# Design review: a minibinder for an Acinetobacter ursingii META domain protein

The target was a META domain-containing protein from Acinetobacter ursingii, possibly just one domain of it. The site was a patch of strands and adjoining loops, approached by a helical minibinder of 92 residues. All structures and outcomes here were computed, so the effects on binding are credible forecasts and not measurements.

Target sequence: MLYQQHWVATEINGFQVESSEKTPQIQFDSSSKRFSGSDGCNQIMGSFNTTDDHLSFGQIASTKMMCPDANSLTATQYQQALAKVTSYRASSQLLVLFDQNGQTLIAFKKADT

Starting binder: SNRIIEELWEEILDFFDEYNDITPETSVEDVEELYRRVQEVLEEIERRLEEDEFYRRNRYDFEMMKRILENLLGDLADKIAEARRRRRRRRQ

Co-folded model of the target and the binder:
């Protein structure tokens, strides 16, 4: 259940991400094959492709805001992780993204409504 | 491809679907059984982290699973409390 959901990151590369307005977020539009969201510093968007459990992201477009060093580090780690994604697993409340070796890159929870 | 990690994630995702299926009609016993099954997986991961080199080598993945399961147990405890309140109201 990848679509119709707003996802808020909880884990990036094995580190907990504290919930805040600056937490990385993503959503996927099935009709346009476009994702959009935030890396914790900038708004980001781009294309994605899926087949079964395979997932890949195209080039990431980003705004260019200045952020505190901690937010910029999180944003860098998040975008680097997105670039490595090759597969995903999703339920109604949990999304997990993996690299080509099956290592977990990012975990998301469903955003509170 | 790491099948142990992938299979554990699949089991964890199934727990979340079961959690999402809880309704006011779900018995307290069924919610308690889901809690027990989630707890068993968490305890197995904790044990393996102490005893199994593969788990320690992949500590990032398994510590993440632990945190996610701990949060789900908290959510299930809330659902158990809700189910128990509904049962008491029906008995009055």
């Amino acid at each position: 259940m990848l679509y119709q959901q707003h996802w808020v990151a909880t884990e990036i590369n094995g580190f907990q991400v504290e919930s805040s307005e600056k937490t990385p977020q993503i959503q996927f539009d099935s009709s346009s094959k476009r994702f959009s969201g935030s890396d914790g510093c900038n708004q980001i968007m781009g294309s994605f492709n899926t087949t079964d459990d395979h997932l890949s992201f195209g080039q990431i477009a980003s705004t260019k805001m200045m952020c505190p060093d901690a937010n910029s580090l999180t944003a860098t780690q998040y975008q680097q992780a997105l670039a490595k994604v090759t597969s995903y697993r999703a339920s109604s409340q949990l999304l997990v993204l993996f690299d080509q070796n099956g290592q977990t890159l990012i975990a998301f929870k469903k955003a509170d409504t | 491809s790491n099948r142990i990690i992938e299979e554990l994630w699949e089991e964890i995702l199934d727990f979340f679907d079961e959690y999402n299926d809880i309704t006011p009609e779900t018995s307290v016993e069924d919610v308690e059984e889901l809690y027990r099954r989630v707890q068993e997986v968490l305890e197995e991961i904790e044990r393996r982290l102490e005893e199994d080199e593969f788990y320690r080598r992949n500590r990032y993945d398994f510590e993440m699973m632990k945190r996610i399961l701990e949060n789900l147990l908290g959510d299930l405890a809330d659902k158990i409390a809700e189910a128990r309140r509904r049962r008491r109201r029906r008995r009055q």

At the start, the binder's first helix laid W9, L13 and F16 across a largely nonpolar surface that included target A90, L94, V96 and F98. Its fourth helix brought Y60, D61, M64, R67 and I68 to target E11, G14, Q16, L94 and T104. Each step mutated the parent, meaning the leading design at that point. Mutations always refer to the binder.

## Step 1: R67→Q

R67→Q left predicted binding about the same. In the fourth helix, arginine had formed a salt bridge with target E11, hydrogen-bonded to the G14 backbone and rested against Q16. The shorter, neutral glutamine held no lasting contact, and the binder adopted a different pose, which made this a poor test of the salt bridge alone. The parent was kept.

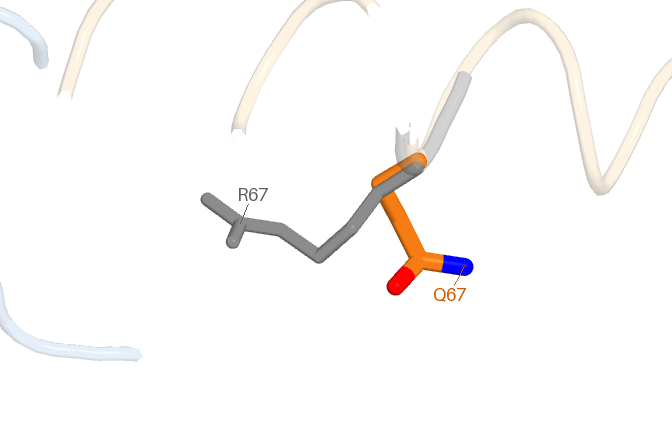
R67→Q with the old binder overlaid on the new pose, the old side chain gray and the new one orange; target residues, blue in close-ups, are too distant to appear. In every panel, a dashed line is a polar contact in that particular model; a bond that most other predictions lack is treated as absent in the text.

## Step 2: L13→F

With L13→F, predicted binding was much stronger. Leucine, in the first helix, had touched target R89, A90, S91 and L94. Phenylalanine kept these and also reached V96, so the ring probably filled this nonpolar patch more completely. Nearby, binder N20 gained a hydrogen bond to target S92, while binder D17 lost its bond to that residue's backbone. This design became the parent.

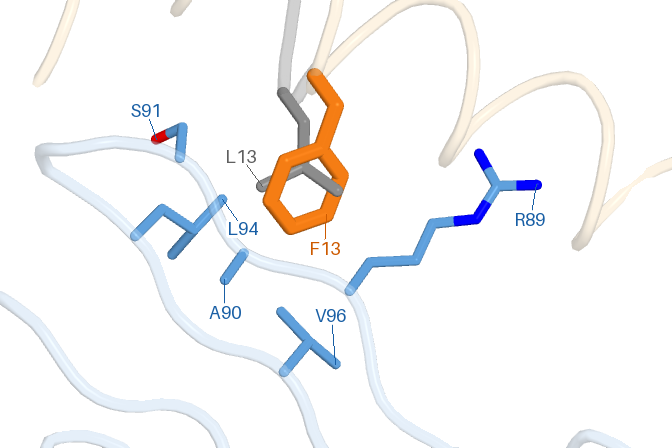
L13→F beside target R89, A90, S91, L94 and V96.

## Step 3: R67→F

The calculation strongly disfavored R67→F. Arginine had engaged target E11, G14 and Q16, but the mutant could not be placed reliably, so its contacts were unknown. A rigid ring may have suited this polar edge less well than a flexible chain. R67 stayed.

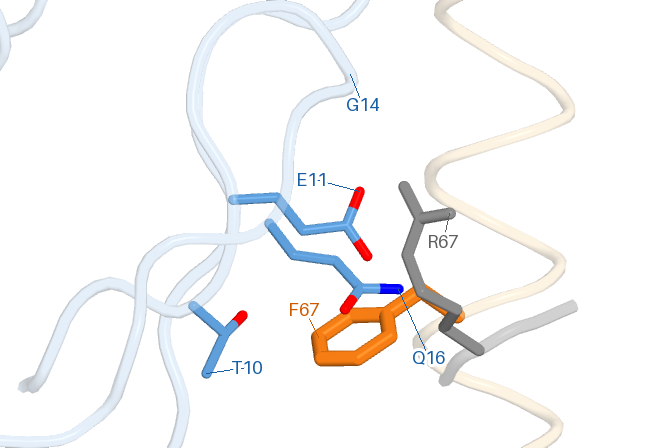
R67→F with target T10, E11, G14 and Q16.

## Step 4: N2→R, N20→D and Y60→Q

Together, N2→R, N20→D and Y60→Q were predicted to be helpful. Near the binder's N-terminus, N2 had hydrogen-bonded to target Q103 and the N101 backbone, whereas arginine bonded to the backbones of N101 and G102. Farther along that helix, D20 kept the asparagine's bond to target S92 and added Q93. In the fourth helix, Y60 had lain against target G14 and F15; glutamine instead touched N13 and G14 and bonded to the N13 backbone.

Better polar pairing with the loops was a plausible cause, but no single mutation could be credited. All three were carried forward.

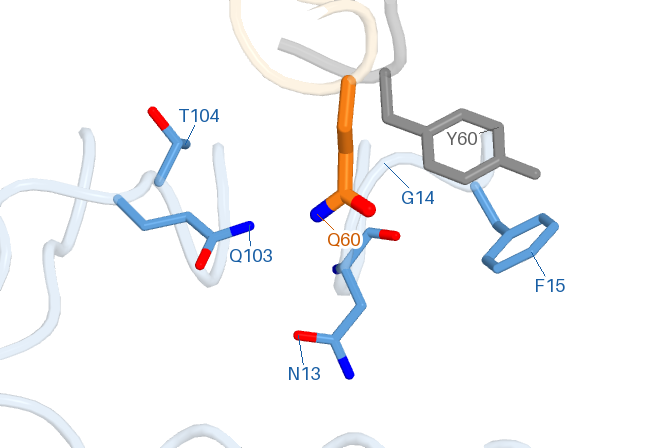
Y60→Q among target N13, G14, F15, Q103 and T104.

## Step 5: F16→W

Predicted binding was weaker with F16→W. Phenylalanine, about a helical turn from F13, had covered target Q93 and L94, while tryptophan met only Q93. The larger ring may have fitted this spot less comfortably. The parent was unchanged.

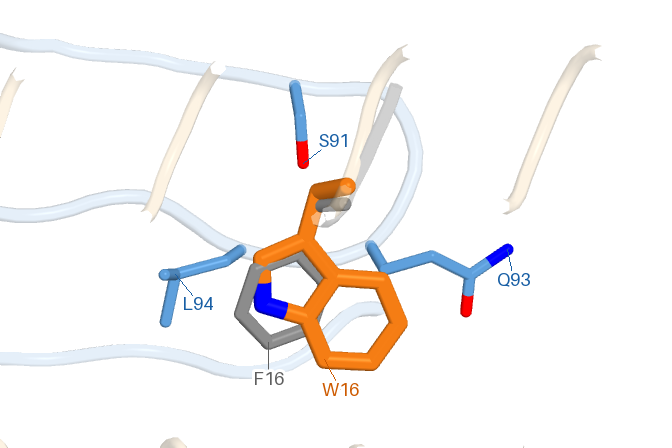
F16→W near target S91, Q93 and L94.

## Step 6: F13→L

The reversion F13→L was predicted to be harmful. Leucine still met target R89, A90, S91 and L94 but fell short of V96, supporting the inference that the ring's extra reach mattered. F13 was retained.

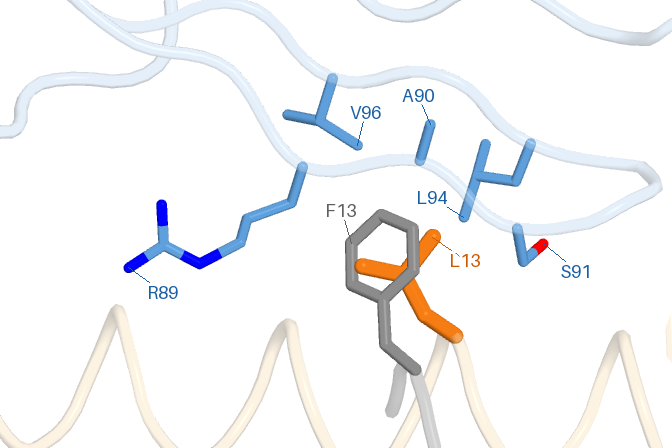
F13→L against target R89, A90, S91, L94 and V96.

## Step 7: R2→K

R2→K was predicted to be harmless, though it brought no gain. Arginine had hydrogen-bonded to the backbones of target N101 and G102, whereas lysine only grazed N101. These bonds at the helix tip apparently contributed little. The parent kept R2.

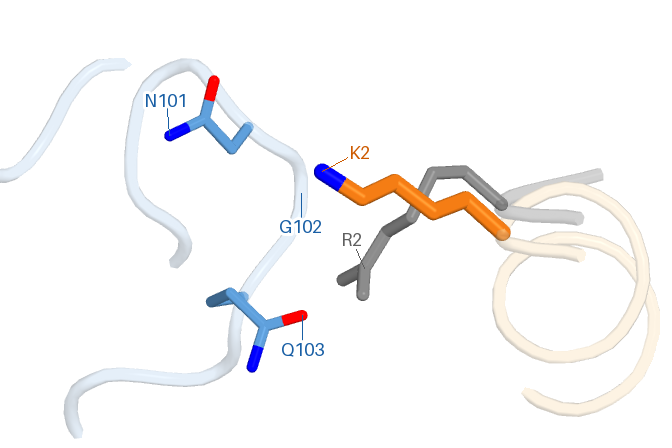
R2→K by target N101, G102 and Q103.

## Step 8: F13→L, D61→E and I68→H

Combining F13→L, D61→E and I68→H was predicted to be severely damaging. Leucine again lost target V96. Binder D61 had bonded to both the side chain and backbone of target T104, and the longer glutamate lost the backbone bond. Histidine gave up isoleucine's nonpolar contact with target L94 to touch and hydrogen-bond to E11.

Elsewhere, binder D17 picked up target S91 and the S92 backbone, and binder Q60 traded contact with N13 for F15. The drop exceeded that of F13→L alone, suggesting a further cost from one or both of the other mutations. None was kept.

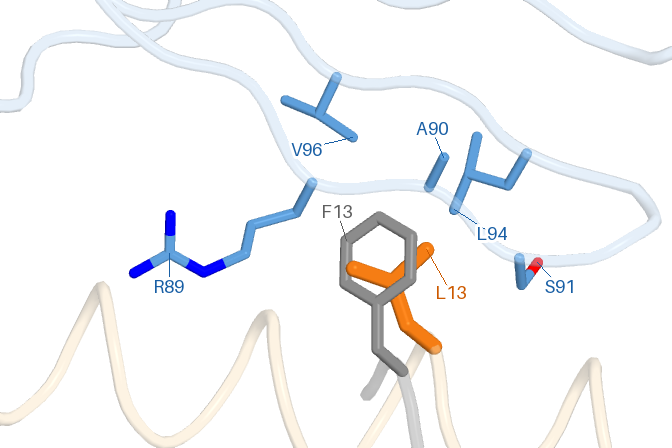
F13→L, one of this step's mutations, with target R89, A90, S91, L94 and V96.

## Step 9: F16→I

F16→I was disfavored by the calculation. Isoleucine preserved the contact with target L94 but lost Q93, although binder M64 newly touched target A107. A compact, branched side chain seemed unable to span the surface that phenylalanine covered. F16 remained.

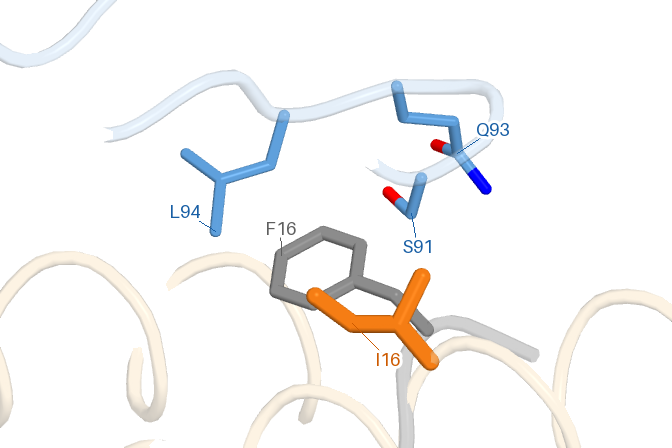
F16→I next to target S91, Q93 and L94.

## Step 10: I68→Y

I68→Y made predicted binding much weaker. Tyrosine kept isoleucine's contact with target L94, reached A107 and hydrogen-bonded to T10. However, binder F16 lost touch with target Q93, and binder Q60 no longer rested against N13. The bulky ring may have disturbed the seating of both helices. The mutation was discarded.

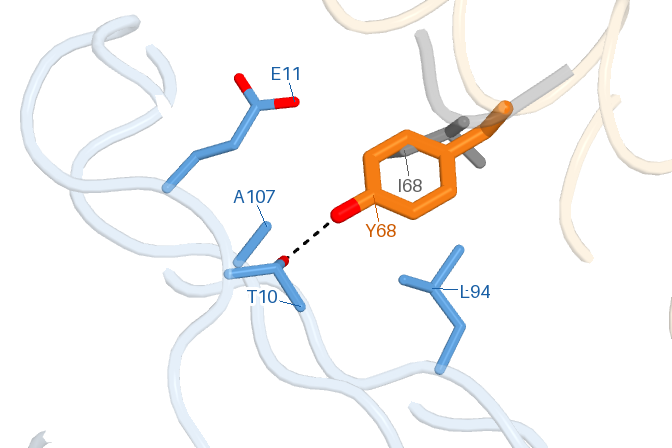
I68→Y amid target T10, E11, L94 and A107.

## Step 11: D20→L

D20→L was predicted to be very harmful. Aspartate had hydrogen-bonded to the target's loop residues S92 and Q93, which a leucine side chain cannot do. The mutant's placement was too uncertain to interpret, but losing a polar partner for this loop was a reasonable explanation. D20 was preserved.

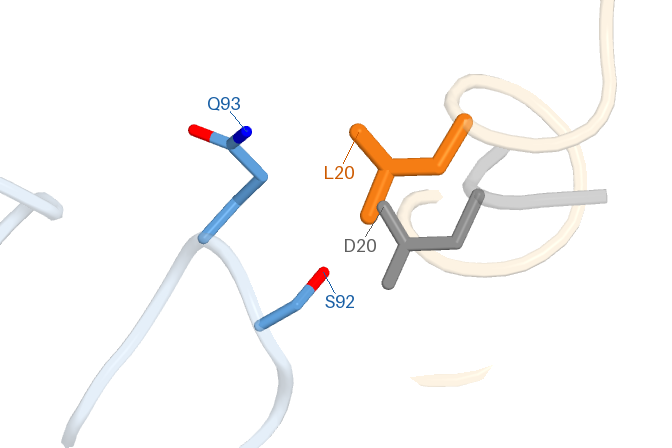
D20→L alongside target S92 and Q93.

## Step 12: M64→A

M64→A was predicted to be advantageous. Methionine had touched target E11 and T104, and alanine met only E11. Binder Q60 gave up its bond to the target N13 backbone, but gained contact with Q103 and a bond to the T104 backbone. Removing bulk probably let the fourth helix settle better against that loop. This design became the parent.

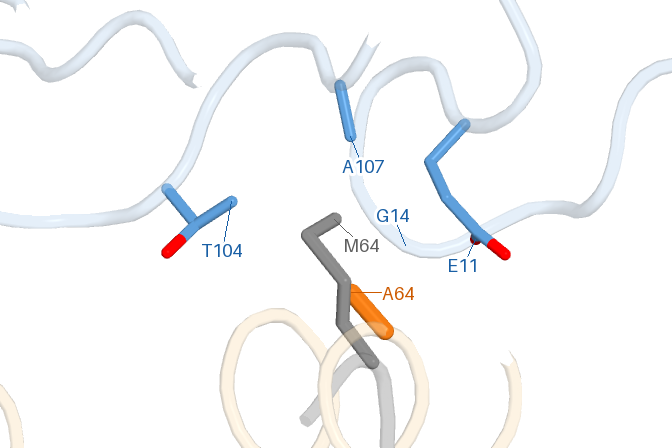
M64→A facing target E11, G14, T104 and A107.

## Step 13: A64→H

Predicted binding was far weaker after A64→H. Where alanine had simply touched target E11, histidine also hydrogen-bonded to it and reached T104. Yet binder W9 lost its bond to T104, and Q60 lost its new interactions with Q103 and T104. As with methionine, a larger residue here seemed to crowd out its neighbors' contacts. A64 stayed.

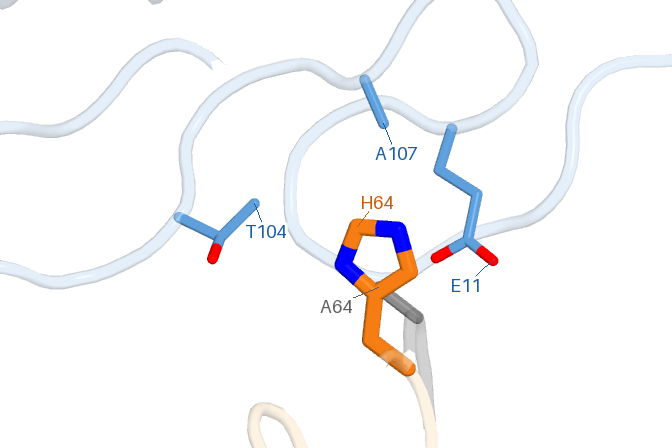
A64→H with target E11, T104 and A107.

## Step 14: F16→W

On the A64 parent, F16→W was again predicted to be damaging. This time tryptophan touched both target Q93 and L94, just as phenylalanine did. The contacts did not explain the result, and the loss of L94 in step 5 was therefore unlikely to be the whole story. The parent stood.

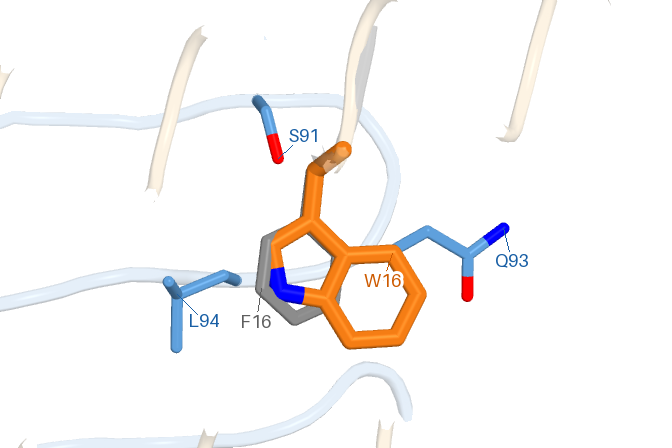
F16→W in the A64 design, near target S91, Q93 and L94.

## Step 15: F13→L

F13→L was heavily disfavored by the calculation on this parent. Contact with target V96 disappeared once more, and binder Q60 lost Q103. A salt bridge formed between binder E10 and target R89, but apparently could not make up for the missing ring. F13 was kept.

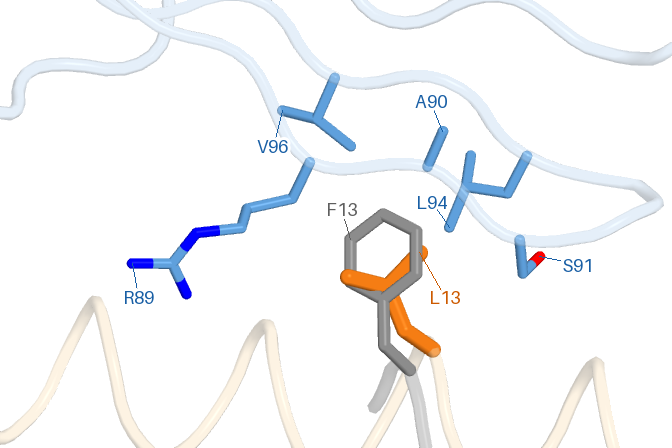
F13→L in the A64 design, beside target R89, A90, S91, L94 and V96.

## Step 16: R67→M

R67→M was predicted to be tolerated, with essentially no change. Methionine gave up the salt bridge to target E11 and the bond to the G14 backbone, and instead lay along E11, G14, F15 and Q16. Binder Q60 lost contact with target G14 but bonded to N13, while binder A64 reached T104 and I68 reached A107. These gains may have offset the lost polar bonds. The parent was retained.

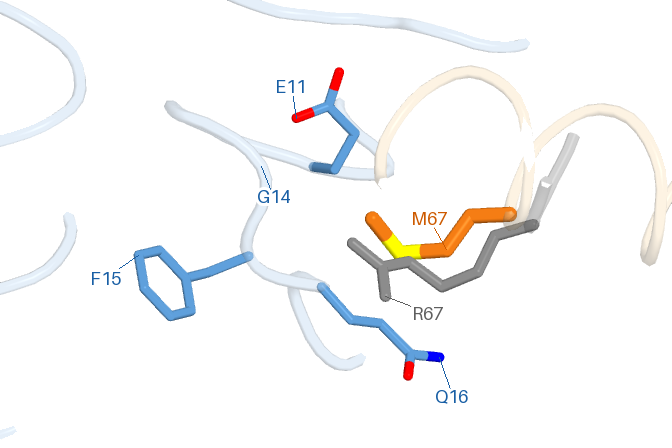
R67→M along target E11, G14, F15 and Q16.

## The final design

The best design came from step 12 and carried N2→R, L13→F, N20→D, Y60→Q and M64→A. Its predicted binding was much stronger than that of the starting binder, and its interface was modelled with confidence.

Final binder: SRRIIEELWEEIFDFFDEYDDITPETSVEDVEELYRRVQEVLEEIERRLEEDEFYRRNRQDFEAMKRILENLLGDLADKIAEARRRRRRRRQ

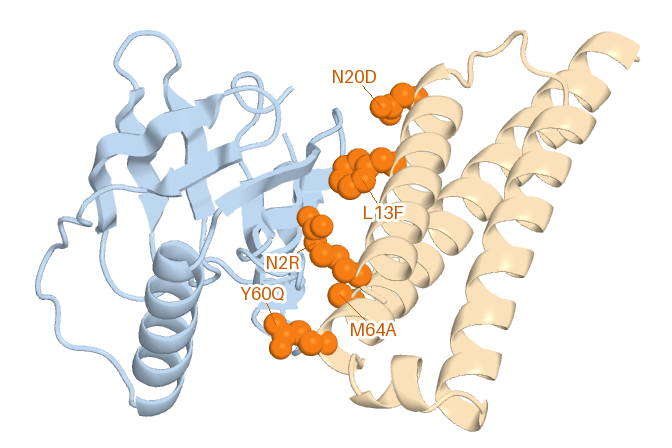
The final complex, with the target pale blue, the binder pale orange and side chains that differ from the start as orange spheres.

## What this target wants from a binder

On the first helix, the predictions favored phenylalanine at position 13, reaching target V96, and at position 16, spanning Q93 and L94. Leucine at 13 and tryptophan or isoleucine at 16 all fared worse. Position 20 appeared to need a hydrogen-bonding partner for the S92–Q93 loop, such as aspartate, and not leucine. Binder W9 lay against target V96, F98 and T104 but was never varied.

On the fourth helix, the predictions favored a small residue at 64 and isoleucine over tyrosine at 68, beside target L94. Binder Q60 and D61 hydrogen-bonded to target T104, though neither was tested alone. Position 67 accepted flexible arginine, glutamine or methionine but not phenylalanine, and position 2 accepted arginine or lysine. The main thing to avoid was a ring at 64, 67 or 68, which was predicted to weaken binding even where it added a hydrogen bond.